# Minibinder edits against the DLP12 prophage DNA packaging protein

The target is the DLP12 prophage DNA packaging protein from Gammaproteobacteria: MCIRDRLTRAQADAQELKNARDSAEVVETAFCTFVLSRIAGEIASILDGLPLSVQRRFPELENRHVDFLKRDIIKAMNKAAALDERVPGLLSEYIEQSG

The starting binder is: NEKIEEIIEAIKKALEAAKEMKEIVEKLMEKEDSESSFYIKLAKFKPDLDSLIEELEELIEELKQ

In silico complex, binder last:
């Protein structure tokens, strides 16, 4: 089952809940969680290219400083990637909870 | 210097995106029942997002010096 099929099913479930629970908030929450996924991917994409850019722009001068900066950028990249991987679980949890 | 500014600008874009994420997470937590499984996952997600934001802010300051 692809992502589009799961999305279509989530939309149908939200329609059913609309009348029973004043479910505009349910639809809004699912949409906000999708937006989180897009933003997390954007952050990871921006940071993913930076270590190589730093290495290219400062090839040999201040190697120790370049290494520290590169290490700190990779740390931020790893944090962003970890968050990005967790966002689908947030959406799945919300859908299960509200069902 | 121009090289550094490009790197700083990229990190600033990531920081702004992370702050947008934080606003969304906080909005969701405001509306969600604090005992729900969804809230609990958001509450665990938020500190790690805050840590990313702090890391990005520190990187920008490091590059300006």
């Amino acid at each position: 089952m692809c992502i589009r099929d799961r999305l279509t099913r989530a939309q149908a479930d939200a329609q059913e809940l609309k009348n029973a629970r004043d479910s505009a908030e349910v639809v809004e929450t699912a949409f906000c969680t999708f937006v989180l996924s897009r933003i997390a991917g954007e952050i990871a994409s921006i940071l993913d290219g930076l270590p190589l850019s730093v290495q290219r722009r400062f090839p040999e001068l201040e190697n120790r400083h370049v290494d520290f900066l590169k290490r700190d950028i990779i740390k931020a990249m790893n944090k962003a990637a970890a968050l990005d991987e967790r966002v689908p679980g947030l959406l799945s949890e919300y859908i299960e909870q509200s069902g | 210097n121009e090289k550094i500014e490009e790197i700083i600008e990229a990190i600033k874009k990531a920081l702004e995106a992370a702050k947008e994420m934080k606003e969304i997470v906080e909005k969701l937590m405001e509306k969600e029942d604090s005992e729900s499984s969804f809230y609990i996952k958001l509450a665990k997600f938020k500190p790690d997002l805050d840590s990313l934001i702090e890391e990005l802010e520190e990187l920008i300051e490091e590059l300006k010096q």

All structures and binding outcomes here are computed predictions, not laboratory measurements.

Mutant 1. Lys13Tyr edits helix 1 of the starting binder, our incumbent, where lysine only grazes target Ile46. The predicted effect is negative. Tyrosine rests against Ile46, but binder Ala14 loses that contact, so the ring may simply displace existing packing.

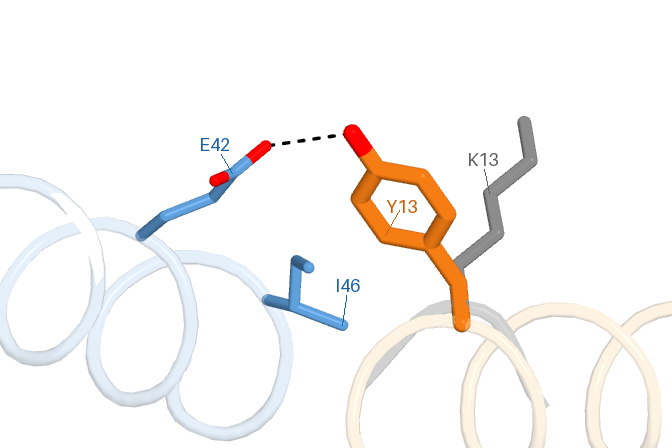
Lys13Tyr near target Glu42 and Ile46, with the old side chain gray, the new one orange and target residues blue. Only one of the repeated predictions is pictured each time, with dashes for its possible hydrogen bonds; a bond that most other predictions lack is treated as absent in the text.

Mutant 2. Lys31Tyr replaces a helix 1 lysine that forms a salt bridge with target Glu28. The predicted effect is negative, and the mutant cannot be placed reliably. Losing the charge pair is a plausible cause.

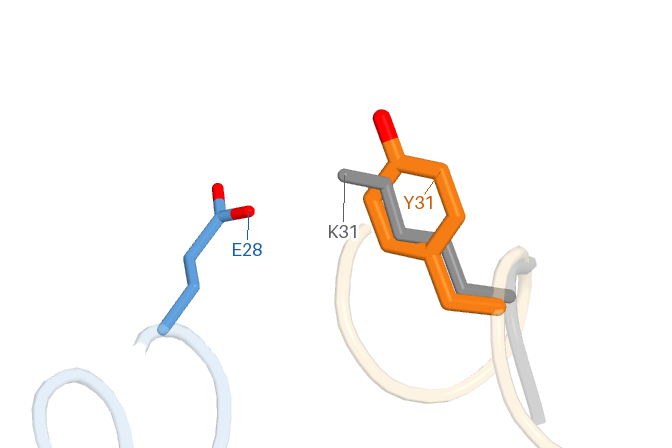
Lys31Tyr near target Glu28, overlaid on the incumbent's pose.

Mutant 3. Lys3Glu in helix 1 accompanies Glu55Ser in helix 2. Lys3 lies against target Arg57 and hydrogen-bonds to its backbone; Glu55 touches target Ala76 and pairs with Lys75, close to the like-charged Asp72. Together they have a strongly negative predicted effect. With no dependable pose, neither edit can be singled out.

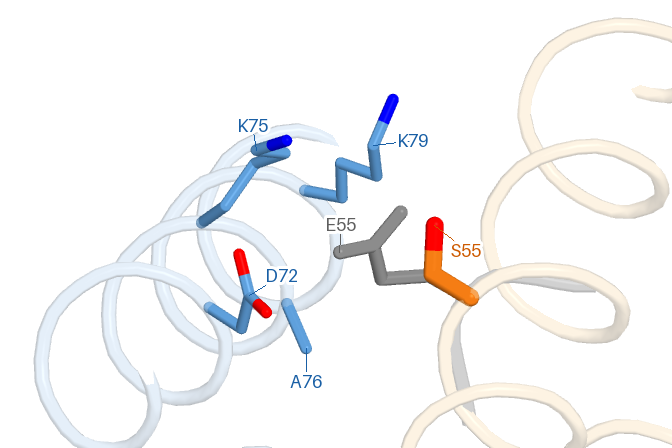
Glu55Ser near target Asp72, Lys75, Ala76 and Lys79, overlaid on the incumbent's pose.

Mutant 4. Met21Arg and Ile24Tyr alter the middle of helix 1, where Met21 contacts target Leu36, Ile39 and Ala40, and Ile24 contacts Cys32, Val35 and Leu36. The predicted effect is sharply negative, and the binding geometry is uncertain. This nonpolar patch may reject the charge, the bulky ring or both.

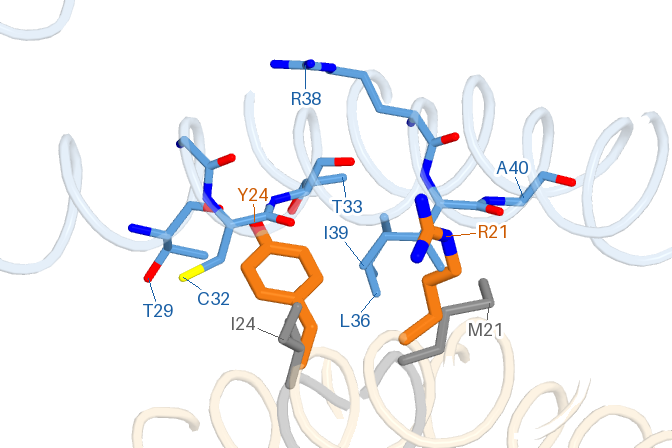
Met21Arg and Ile24Tyr near target Cys32, Leu36, Ile39 and Ala40, overlaid on the incumbent's pose.

Mutant 5. Leu59Ala shortens a helix 2 side chain that sits against target Asp72 and Ile73. This edit alone has a large negative predicted effect. No trustworthy pose emerges, but alanine probably leaves a gap where leucine supplied hydrophobic packing.

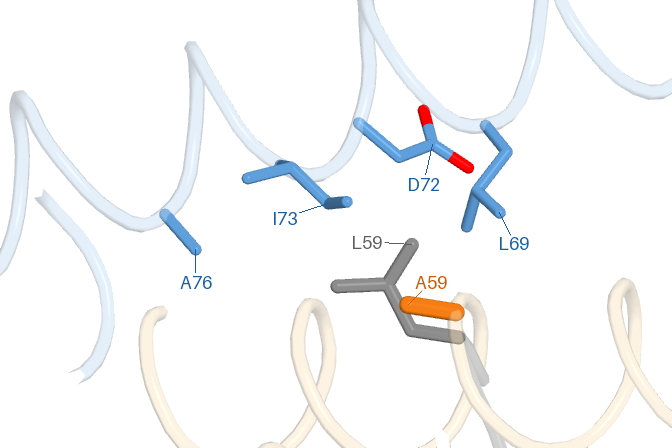
Leu59Ala near target Leu69, Asp72, Ile73 and Ala76.

Mutant 6. Ala14Ile changes a helix 1 residue nestled against target Ile46 and Leu47, while Glu32Gln changes a loop residue hydrogen-bonded to target Gln97. The predicted effect is strongly negative, with the pose left in doubt. Isoleucine may crowd a tight site, though the loop edit could contribute.

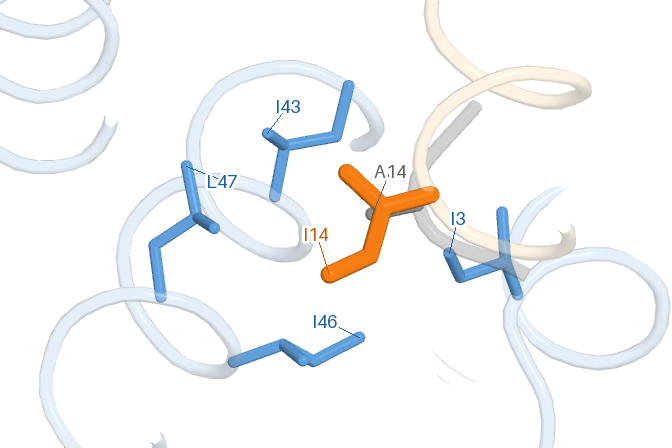
Ala14Ile near target Ile43, Ile46 and Leu47.

Mutant 7. Leu56Phe enlarges a helix 2 residue touching target Leu47. The predicted effect comes out negative. Phenylalanine additionally reaches target Ile43 and Ala76, and binder Glu55 gains a salt bridge to target Lys79, but binder Ala14 loses Leu47. The ring may disturb a fit that is already snug.

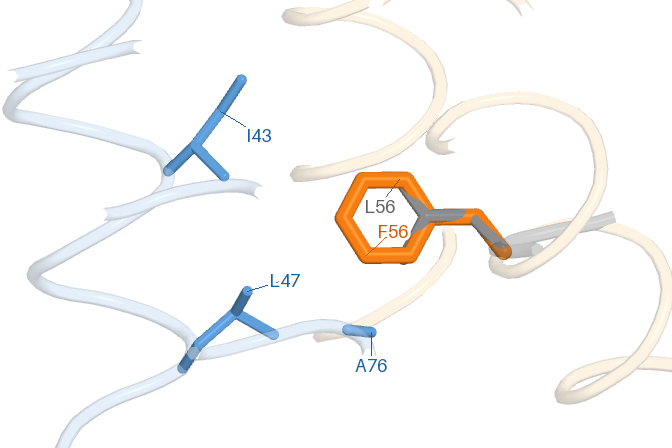
Leu56Phe near target Ile43, Leu47 and Ala76.

Mutant 8. Leu52Ile and Glu55Asp both fall in helix 2. Leu52 contacts target Ala76, Ala80 and Leu83, while Glu55 contacts Ala76 and pairs with Lys75. For the pair, the predicted effect is negative. Both new residues leave Ala76 and touch Lys79, which becomes the aspartate's salt-bridge partner. Altered branching or shorter reach could be responsible.

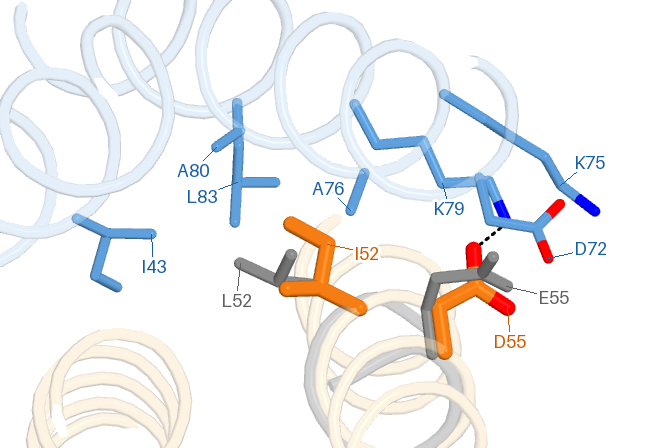
Leu52Ile and Glu55Asp near target Lys75, Ala76, Lys79, Ala80 and Leu83.

Mutant 9. Phe38Met removes a ring early in helix 2 that contacts target Thr29, Leu90 and Tyr94, from a residue whose backbone hydrogen-bonds to Gln97. The predicted effect is negative. Methionine trades Thr29 for Glu93, and binder residues 32, 37 and 38 lose their hydrogen bonds to Gln97. The rigid ring probably keeps this corner aligned.

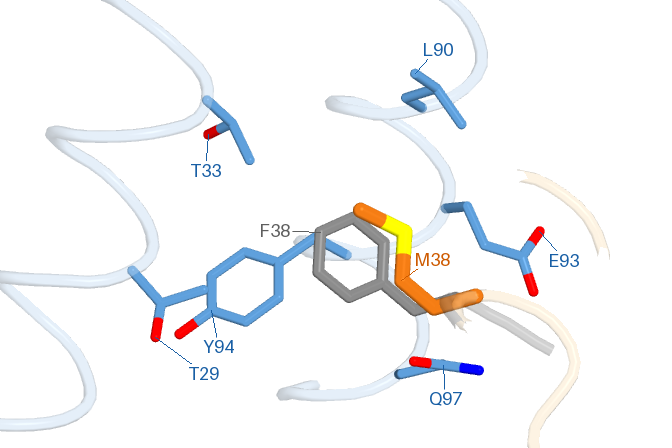
Phe38Met near target Thr29, Leu90, Glu93, Tyr94 and Gln97.

Mutant 10. Ala14Glu returns to the helix 1 alanine facing target Ile46 and Leu47. The predicted effect is heavily negative, and no reliable pose results. Burying a charge is costly, and the Ala14Ile mutant is consistent with there also being little room here.

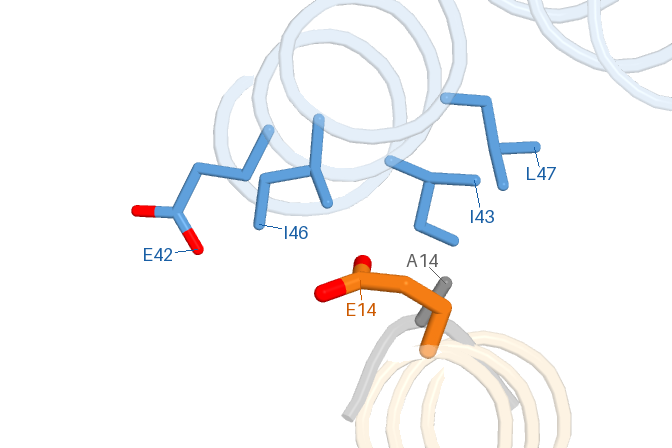
Ala14Glu near target Glu42, Ile43, Ile46 and Leu47.

Mutant 11. Ile4Thr changes a helix 1 contact with target Phe58, and Lys41Met removes a helix 2 salt bridge to target Glu93. The predicted effect is positive, so this becomes the incumbent. Thr4 retains Phe58, Met41 lies against target Gly89, Leu90 and Glu93, and binder Lys3 and Ile7 gain contacts with Phe58 and Arg57, respectively. Better packing at either site could explain the gain.

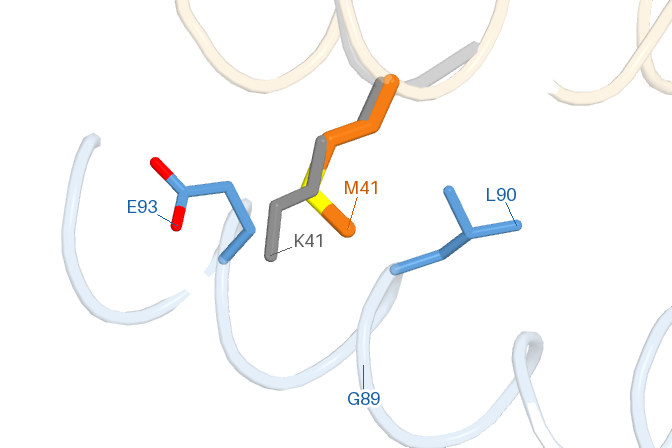
Lys41Met near target Gly89, Leu90 and Glu93.

Mutant 12. Leu42Trp enlarges a helix 2 residue resting on target Leu90. Here the predicted effect is negative. Tryptophan also reaches target Thr33 and Leu36, but binder Glu32 and Ser37 lose their hydrogen bonds to target Gln97, and Ser37 no longer packs against Glu93. Its bulk may pry this corner open.

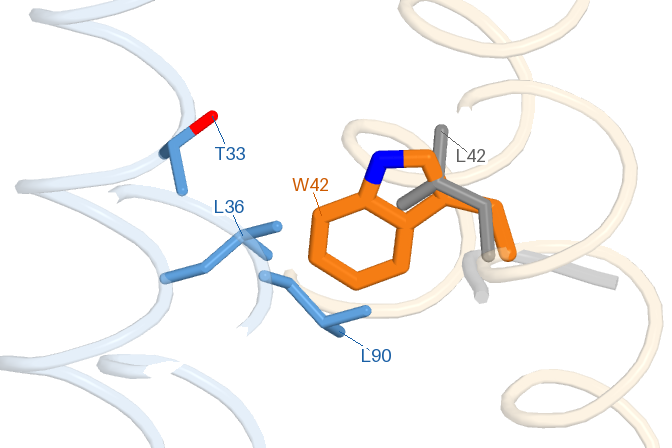
Leu42Trp near target Thr33, Leu36 and Leu90.

Mutant 13. Lys44Glu reverses the charge of a helix 2 residue whose backbone hydrogen-bonds to target Arg86. The predicted effect is positive, and the edit joins the incumbent. The contacts are unchanged and do not explain the gain, though a negative charge near arginine is plausibly more favorable than a positive one.

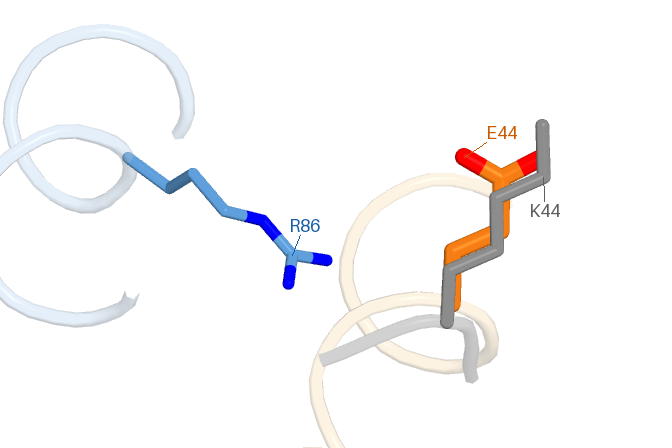
Lys44Glu near target Arg86.

Mutant 14. Lys31Gln neutralizes the helix 1 partner of target Glu28, while Leu52Ala trims a helix 2 residue now touching target Ala76, Lys79, Ala80 and Leu83. A large negative predicted effect follows, without a credible pose. The lost salt bridge, the lost packing or both may matter.

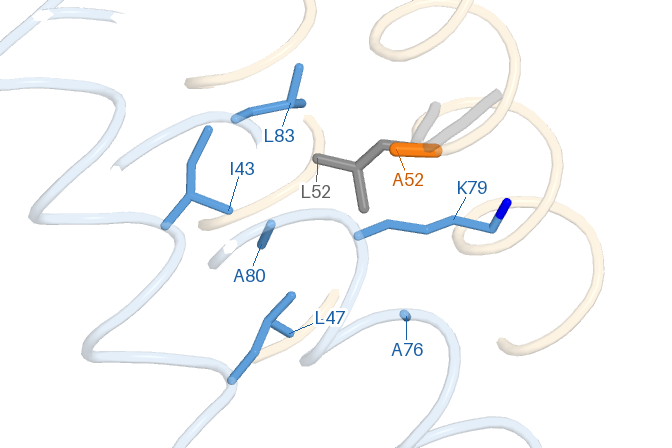
Leu52Ala near target Ala76, Lys79, Ala80 and Leu83, overlaid on the incumbent's pose.

Mutant 15. Lys3Glu is combined with Asp48Ser. Lys3 touches target Arg57 and Phe58, with a backbone hydrogen bond to Arg57; Asp48, in helix 2, forms a salt bridge with target Arg86. The predicted effect is strongly negative. Glu3 keeps only its packing against Arg57, and Ser48 offers Arg86 a hydrogen bond in place of the charge pair. Either loss could contribute.

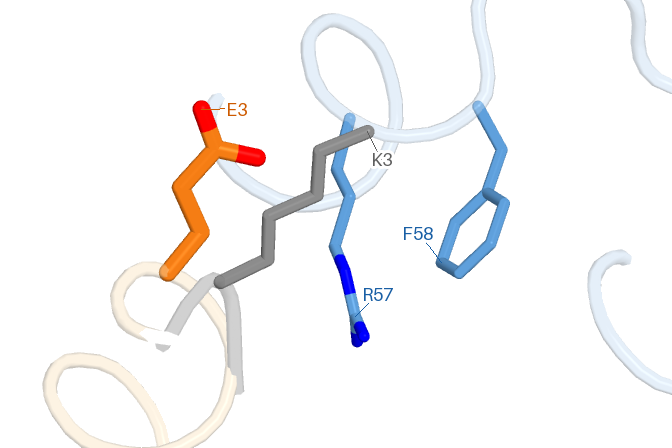
Lys3Glu near target Arg57 and Phe58.

Mutant 16. Lys3Glu now stands alone, replacing the same lysine beside target Arg57 and Phe58. Its predicted effect is negative. Glutamate touches both residues but loses the hydrogen bond and forms no salt bridge, so opposite charges alone seem insufficient. The loss is milder than in mutant 15, suggesting that Asp48Ser adds harm there.

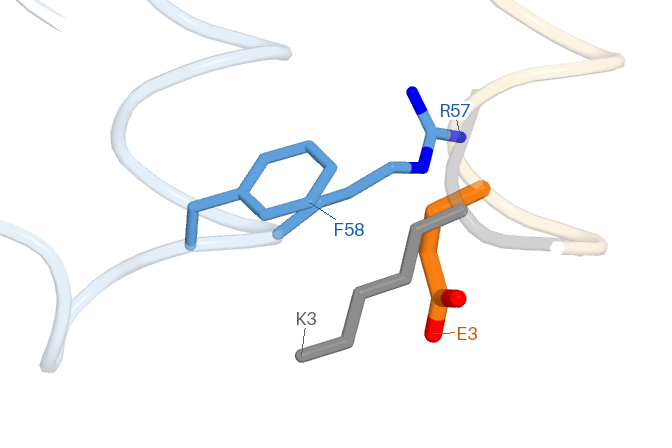
Lys3Glu alone, near target Arg57 and Phe58.

Mutant 17. Leu49Arg puts a charge at a helix 2 position touching target Leu83. The predicted effect is positive, giving a new incumbent. Arginine keeps that contact, probably through its aliphatic stem. Binder Met21 and Asp48 also reach Leu83, and Ser51 packs against target Lys79, while binder Leu52 loses Leu83 and Glu55 loses its salt bridge to target Lys75. Repacking may help, but these mixed changes give no clear explanation.

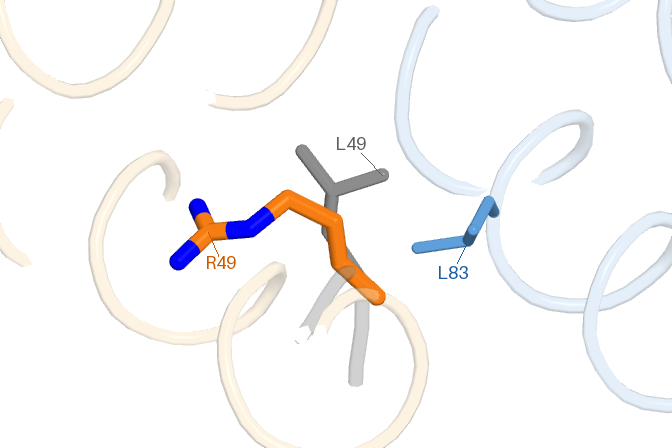
Leu49Arg near target Leu83.

The best design carries Ile4Thr, Lys41Met, Lys44Glu and Leu49Arg, and its predicted interface is confident and far better than the starting one: NEKTEEIIEAIKKALEAAKEMKEIVEKLMEKEDSESSFYIMLAEFKPDRDSLIEELEELIEELKQ

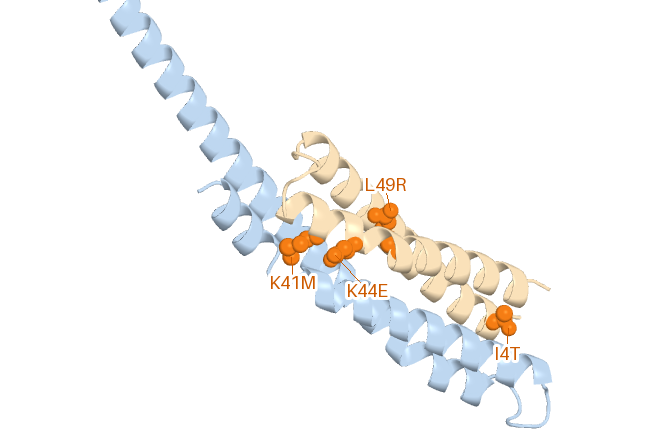
The final complex, with the target pale blue, the binder pale orange and changed side chains as orange spheres.

The predictions favor a closely fitted nonpolar core. On binder helix 1, that means a small Ala14 against target Ile46 and Leu47, with Met21 and Ile24 covering the patch around target Leu36, although those two are only tested together. On helix 2, they favor the Phe38 ring against target Thr29, Leu90 and Tyr94, and leucines at 42, 56 and 59, facing target Leu90, Leu47 and Ile73, respectively. Leu52 also looks worth keeping, on evidence from paired edits. The unedited binder residues Ile7, Ile11, Leu28 and Phe45 supply further packing.

Around that core, the predictions favor binder Lys3 beside target Arg57, Lys31 opposite target Glu28, and arginine at 49 against target Leu83. Acidic residues at binder 44 and 48 suit the area around target Arg86, with Glu44 forming the salt bridge in the final model. Thr4 and Met41 are favored as a pair.

They disfavor larger aromatic rings at binder 13, 42 and 56, bulk or charge at 14, alanine at 59, and edits that break the hydrogen bonds to target Gln97. An added contact seems to be of little use when it costs the neighboring residues theirs.